Student: What is the target, and where does the binder sit on it?

Tutor: It is a YCII-related domain-containing protein, possibly just one domain of it. The modelled site is mostly a helical surface rich in charged residues, together with nearby loops and the proline-rich tail.

Student: The target sequence is: MTQSFFLIQYVQTGSNALREEKRGEHIAYRKGLGEALALAGPLLDDEGRPVGSVIILAAGSKADADRLATGDPFVEAGLLALESIKPMRIAAMVPPRP

The starting design is an antibody Fv: VH: EVKLLESGGGLVQPGGSQKLSCAASGFKFRRYIMSWVRQAPGKGLEWIGEIGPGPSGINYTPSLKDKFIISRDNAKNTLYLQMSKVRSEDTALYYCAREGDGSLVYWGQGTTLTVSS VL: DIVMTQAAFSNPVTLGTSASISCRSSKSVETWIEFSDLYWYLQKPGQSPQLLIYQISKRASGVPDRFSSSGSGTDFTLRISRVEAEDVGVYYCAQQEYKTLTFGGGTKLEIK

Backbone model:
Amino acid sequence: MTQSFFLIQYVQTGSNALREEKRGEHIAYRKGLGEALALAGPLLDDEGRPVGSVIILAAGSKADADRLATGDPFVEAGLLALESIKPMRIAAMVPPRP
Amino acid sequence: EVKLLESGGGLVQPGGSQKLSCAASGFKFRRYIMSWVRQAPGKGLEWIGEIGPGPSGINYTPSLKDKFIISRDNAKNTLYLQMSKVRSEDTALYYCAREGDGSLVYWGQGTTLTVSS
Amino acid sequence: DIVMTQAAFSNPVTLGTSASISCRSSKSVETWIEFSDLYWYLQKPGQSPQLLIYQISKRASGVPDRFSSSGSGTDFTLRISRVEAEDVGVYYCAQQEYKTLTFGGGTKLEIK
């Protein structure tokens, strides 16, 4: 293994109005992560509503993963709060299907 | 209040170099992906590439990547397009645009580059 | 590389009737995946392009509801009901696929 991965979980916070205002900055942040972003998606409640977010990042250290994860404009604006960062290994992955 | 203004077009000789600029205002420039799109006379739109934040922030149409260099100066809120070894096929109207959630909603009026023959 | 195919001209239409413009992509659009999307742009004579449709079927701000778009996978259609003279121009589909944006060749709307 030549690359370390980190599971990052966020809790969704803040108002919908501010989220819409900052959405373009958030998307640009996500696109700029490139291949370092191994997985991303919302966490959902039982009714399918977003209540948080998860990403898996390739990074050289936990400190680097923390910096990348908190660099999301949604975190800066108080729309996502970092809940945890855990080192992990990816043992299997299947692309989602339509 | 988002404003984009391209400049730096004009007449250039074949084989020469040119640098186009796009002045931006009304938004946090450093936080957004910016794009260049060109349109040759009587032809369709051609996406050249983009520049945004982060380590994978610069992307090009693959066939154009060796001709163009996209850069930005966040202190001056200015986007740049550097081109080299220009040919007559590079004669076009060059637009800058701001990418939002994947779409190009804000466009400048463009600046015309003419490569003399 | 993605190829977006459009006919260069629409079937001519009479003012006040409907027009359809087709677009085909060489790669499926899966809008539930980030950075996979399908757009429509209009360029009126002498003007910069303007966004009409994003996420296959959502109208951009200020776009009248007589513009609609449908499709999935690789085949997409823009429909204009009650065509007006000001709708003349070139309609481009475009596809975001991860790091690239690709425009179709454009379809010129013709009025009889």

How are edits to it judged?

Tutor: By computer modelling, so all structures and outcomes are predictions rather than measurements. Numbering runs sequentially along each chain, not by an antibody scheme. Binder residues carry VH or VL, and all others belong to the target.

Student: What happens with VL Tyr98 to Ile?

Tutor: It is predicted to be very harmful. The tyrosine in CDR-L3 only grazes the target's Lys31, Gly34 and Glu35, yet with isoleucine the complex has no reliable pose. Such light contacts do not explain the loss, though a branched side chain may suit the loop less well.

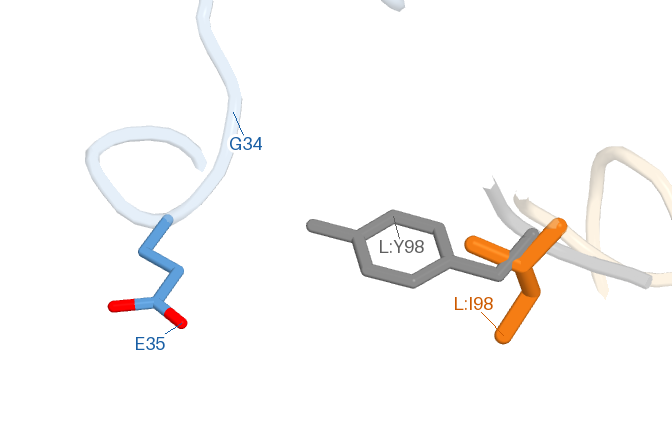
VL Tyr98 to Ile near target Gly34 and Glu35, with the old side chain gray, the new one orange and target residues blue. Only one of the repeated predictions is pictured each time, with dashes for its possible hydrogen bonds; the text goes by what most predictions agree on, which may be fewer bonds.

Student: What about VH Glu50 to Asp with VL Phe35 to Gln?

Tutor: This pair is predicted to be very harmful, and the binder cannot be placed with confidence. VH Glu50 in CDR-H2 forms a salt bridge with Lys31, while VL Phe35 in CDR-L1 lies against Arg30 and Lys31. Aspartate has less reach and glutamine lacks the broad nonpolar ring, so either could be responsible.

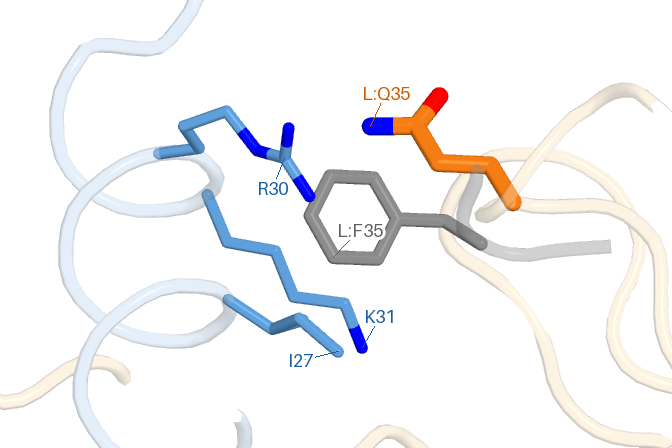
VL Phe35 to Gln beside target Ile27, Arg30 and Lys31.

Student: How does VH Tyr32 to Leu with VH Ser56 to Gly fare?

Tutor: The candidate is predicted to be helpful and becomes the best design so far. Leucine in CDR-H1 rests on Gly24 and Glu25, as tyrosine did. Glycine in CDR-H2 keeps serine's backbone-to-backbone hydrogen bond with Gly32. Smaller residues may settle more easily against the helix, but the unchanged contacts reveal neither why the pair helps nor which edit matters.

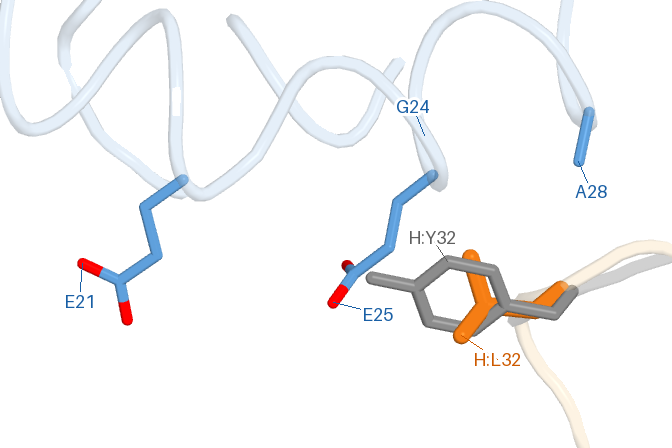
VH Tyr32 to Leu beside target Glu21, Gly24, Glu25 and Ala28.

Student: With those carried forward, what about VH Glu99 to Gln and VL Gln96 to Glu?

Tutor: The exchange is predicted to be harmless but brings no gain, so it is not kept. VH Glu99 in CDR-H3 gives up its salt bridge with Lys31, which glutamine only brushes. VL position 96 in CDR-L3 goes the opposite way, from a light touch to a salt bridge with that same lysine.

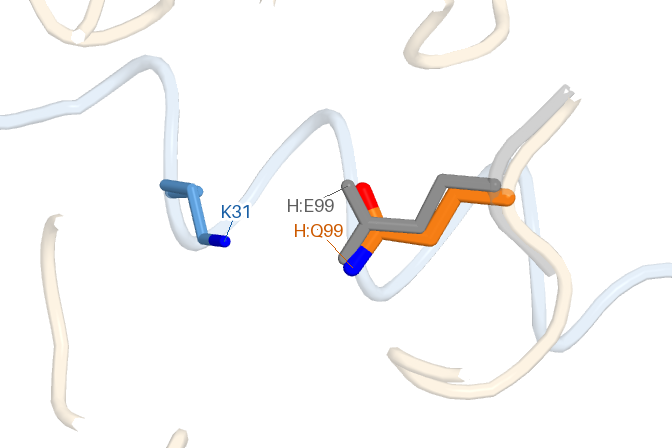
VH Glu99 to Gln beside target Lys31.

Student: And VH Val105 to Asp?

Tutor: That edit is predicted to be helpful, and it joins the best design so far. Neither residue makes lasting contact with the target from this CDR-H3 position, but elsewhere VL Phe35 gains packing against Ile27. The effect seems indirect, perhaps a shift in how the loops sit that brings two hydrophobic side chains together.

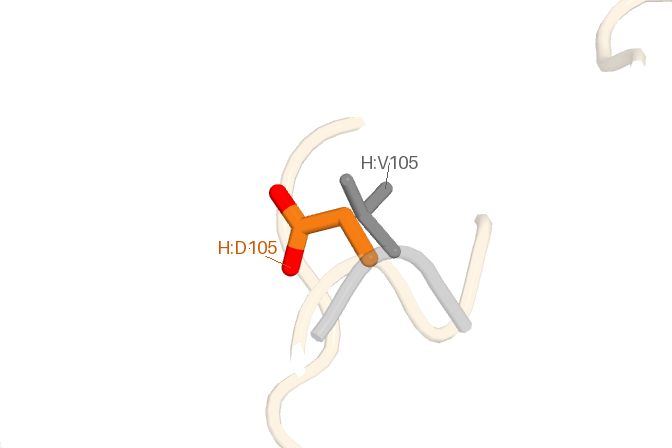
VH Val105 to Asp, with no target residue close enough to be drawn.

Student: Building on that, what do VH Arg31 to Phe and VH Glu50 to Asp do?

Tutor: Together they are predicted to be strongly harmful. VH Arg31 in CDR-H1 forms salt bridges with Glu25 and Glu76, whereas phenylalanine only leans on Glu25. Aspartate loses the bridge from VH position 50 to Lys31, and VL Phe35 comes away from Ile27. Losing charge pairs is a likely cause, although the blame cannot be divided between the edits.

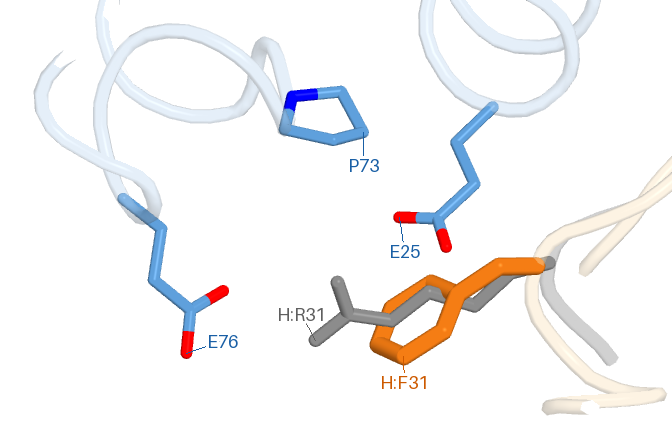
VH Arg31 to Phe beside target Glu25, Pro73 and Glu76.

Student: What comes of VH Gly102 to Pro with VL Tyr98 to Leu?

Tutor: The combination is predicted to be harmful. VH Gly102 in CDR-H3 skims Ile27, while proline has no stable contact. Leucine grazes Lys31 just as VL Tyr98 does. Proline may restrict the loop, or the aromatic ring may be missed, which would fit the isoleucine result. These small contact changes cannot settle it.

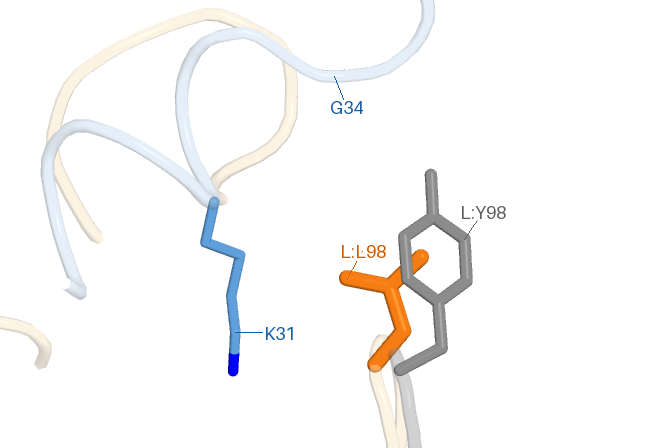
VL Tyr98 to Leu near target Lys31 and Gly34.

Student: Does VL Ser36 to His make a difference?

Tutor: It is predicted to be harmless, with no advantage, so serine stays. Neither side chain at this CDR-L1 position engages the target consistently, which may be why a larger one is tolerated.

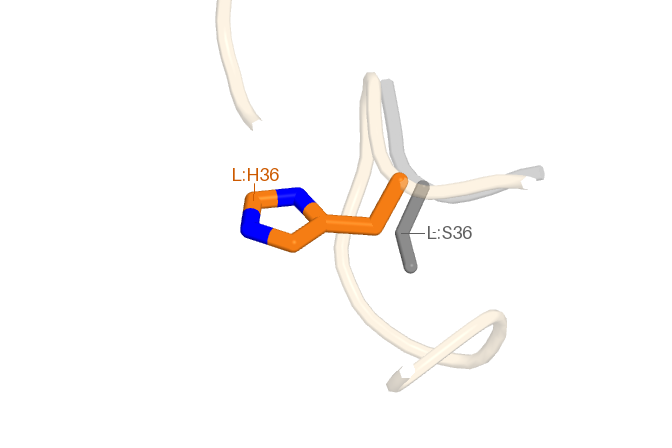
VL Ser36 to His, with no target residue near enough to show.

Student: How about VH Glu99 to Tyr?

Tutor: Tyrosine there is predicted to be very harmful. It trades the Lys31 salt bridge for packing on Ile27. New salt bridges link VL Asp37 to Arg23 and VL Lys58 to Glu20, and a backbone hydrogen bond joins VL Tyr98 to Lys31, but VL Glu34 stops packing against Arg30. These scattered changes suggest that the bulky ring shifts the binder into a poorer fit.

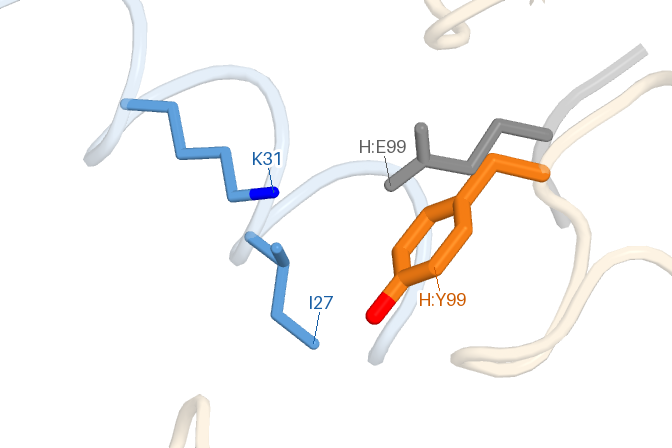
VH Glu99 to Tyr beside target Ile27 and Lys31.

Student: And VH Glu99 to Gln on its own?

Tutor: This candidate is predicted to be harmless, about level with the best design so far, which stands. Glutamine lightly touches Ile27 and Lys31 and makes no salt bridge. That bridge therefore looks dispensable even without an acid at VL position 96. Since glutamine is shaped much like glutamate, tyrosine's problem is more likely size than lost charge.

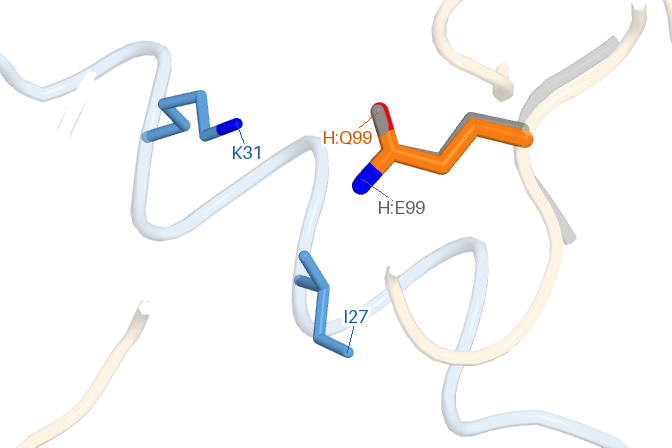
VH Glu99 to Gln beside target Ile27 and Lys31.

Student: What follows from VH Gly54 to Leu with VH Gly100 to Arg?

Tutor: The pair is predicted to be severely harmful. In CDR-H2, glycine's faint contact with Gly32 becomes leucine packing against Tyr29, Gly32 and Leu33, but the backbone bond from VH Gly56 to Gly32 disappears. In CDR-H3, VH Gly100 brushes Gly24, while arginine finds no steady partner. Either larger residue could disturb a loop lying close to the helix.

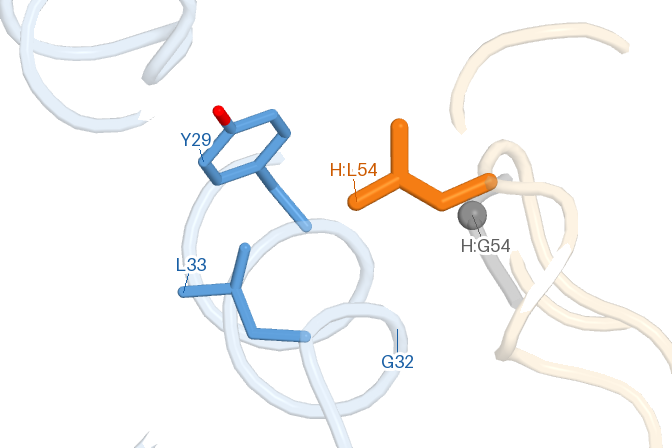
VH Gly54 to Leu beside target Tyr29, Gly32 and Leu33.

Student: What about VH Gly57 to Pro?

Tutor: It is predicted to be harmful. Proline presses on Lys31 and Gly32, which glycine only skims, yet VH Gly56 loses its hydrogen bond to Gly32. The rigid ring probably reshapes CDR-H2, and the added packing does not seem to compensate.

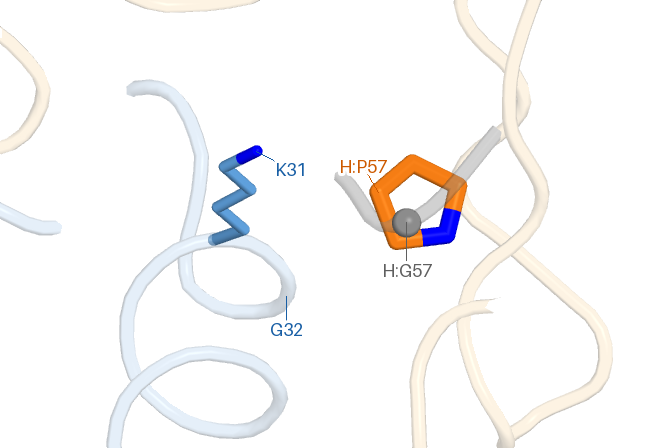
VH Gly57 to Pro beside target Lys31 and Gly32.

Student: How does VH Ile33 to Leu compare?

Tutor: The swap is predicted to be harmless, though without a gain it is not adopted. Both hydrophobic side chains reach from CDR-H1 to cover Ala28 and Lys31. The salt bridge from VH Glu99 to Lys31 is lost, another sign that the design can spare it.

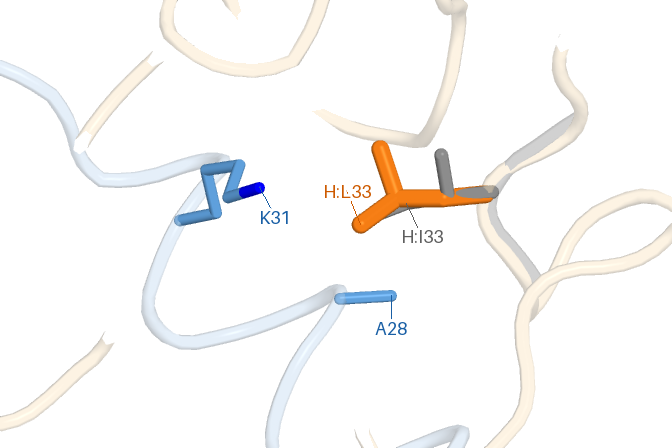
VH Ile33 to Leu beside target Ala28 and Lys31.

Student: What of VH Gly56 to Asn with VL Trp32 to Val?

Tutor: These edits together are predicted to be harmful. Asparagine loses the backbone bond to Gly32 and makes only glancing contact with it and Lys31. VL Trp32 in CDR-L1 spreads over Pro96, Arg97 and Pro98, while valine has no lasting contact. Aromatic rings stack well against prolines, so both losses are plausible causes.

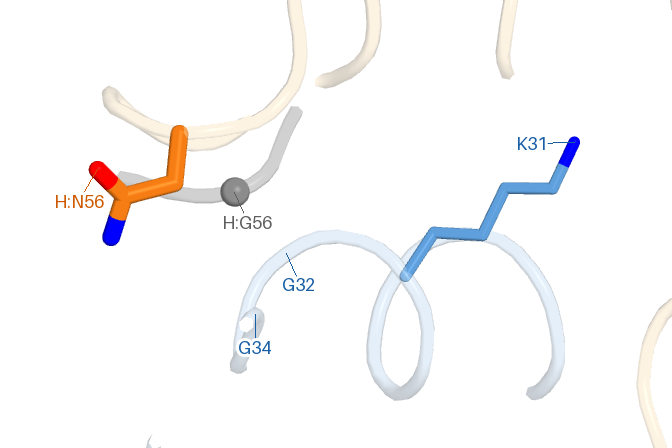
VH Gly56 to Asn beside target Lys31, Gly32 and Gly34.

Student: And VH Gly54 to Asp?

Tutor: Aspartate here is predicted to be harmful. It loses glycine's slight contact with Gly32, and the bond from VH Gly56 to Gly32 breaks. That bond also vanishes in the candidate with leucine here, which suggests the turn needs glycine's small size or backbone freedom.

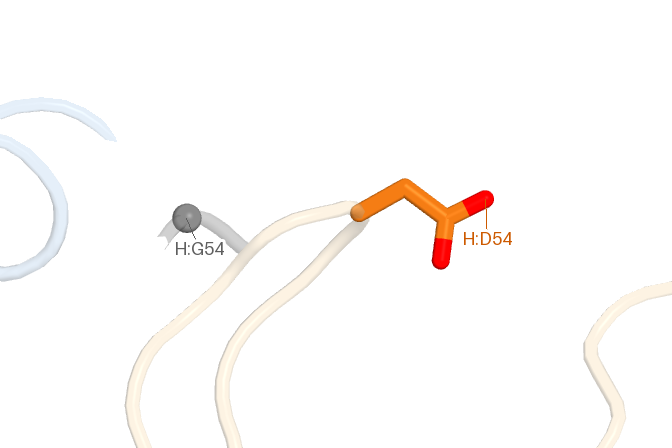
VH Gly54 to Asp, with the old binder laid onto the new pose and no target residue close enough to be drawn.

Student: What happens with VH Arg31 to Asn and VH Ile33 to Arg?

Tutor: This candidate is predicted to be very harmful. Asparagine packs against Glu25 and hydrogen-bonds to it, but the salt bridges to Glu25 and Glu76 are gone. Arginine covers Ala28 and Lys31 as isoleucine does, while putting a positive charge next to the lysine. Also lost are the VH Gly56 backbone bond, the VH Glu99 salt bridge and the packing of VL Glu34 on Arg30. Poorer charge matching at either position could explain the result.

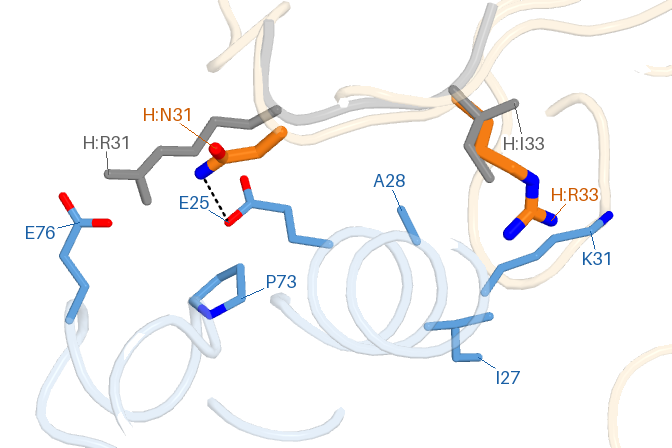
VH Arg31 to Asn and VH Ile33 to Arg among target Glu25, Ile27, Ala28, Lys31, Pro73 and Glu76.

Student: Which design is best overall?

Tutor: The one carrying VH Tyr32 to Leu, VH Ser56 to Gly and VH Val105 to Asp. It is predicted to bind far better than the start, with a confidently modelled interface.

Its sequence is: VH: EVKLLESGGGLVQPGGSQKLSCAASGFKFRRLIMSWVRQAPGKGLEWIGEIGPGPGGINYTPSLKDKFIISRDNAKNTLYLQMSKVRSEDTALYYCAREGDGSLDYWGQGTTLTVSS VL: DIVMTQAAFSNPVTLGTSASISCRSSKSVETWIEFSDLYWYLQKPGQSPQLLIYQISKRASGVPDRFSSSGSGTDFTLRISRVEAEDVGVYYCAQQEYKTLTFGGGTKLEIK

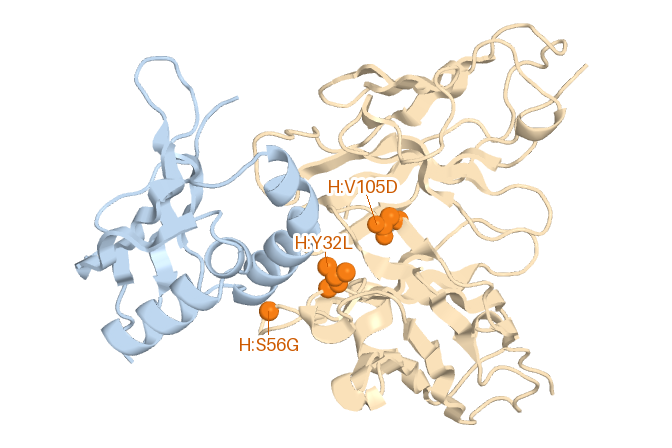
The whole final complex, with the target pale blue, the binder pale orange and side chains that differ from the start as orange spheres.

Student: So what does this target want from a binder?

Tutor: The predictions favor matched charges around a closely fitted helix. VH Arg31 pairs with Glu25 and Glu76, VH Glu50 reaches Lys31, and VL Glu34 pairs with Arg30. Hydrophobic residues cover the helix: VH Leu32 on Gly24 and Glu25, isoleucine or leucine at VH position 33 on Ala28 and Lys31, and VL Phe35 on Ile27, Arg30 and Lys31. VL Trp32 supplies a broad ring for the tail. Most of these were changed only in pairs or not at all, so their individual weights are uncertain.

The predictions also favor glycines at VH positions 54, 56 and 57, preserving the backbone bond to Gly32, along with VL Tyr98 and, away from the target, VH Asp105. VH position 99 accepts glutamate or glutamine. They disfavor a bulky ring there, a shortened acid at VH position 50, positive charge beside Lys31, and extra packing that costs CDR-H2 its backbone bond.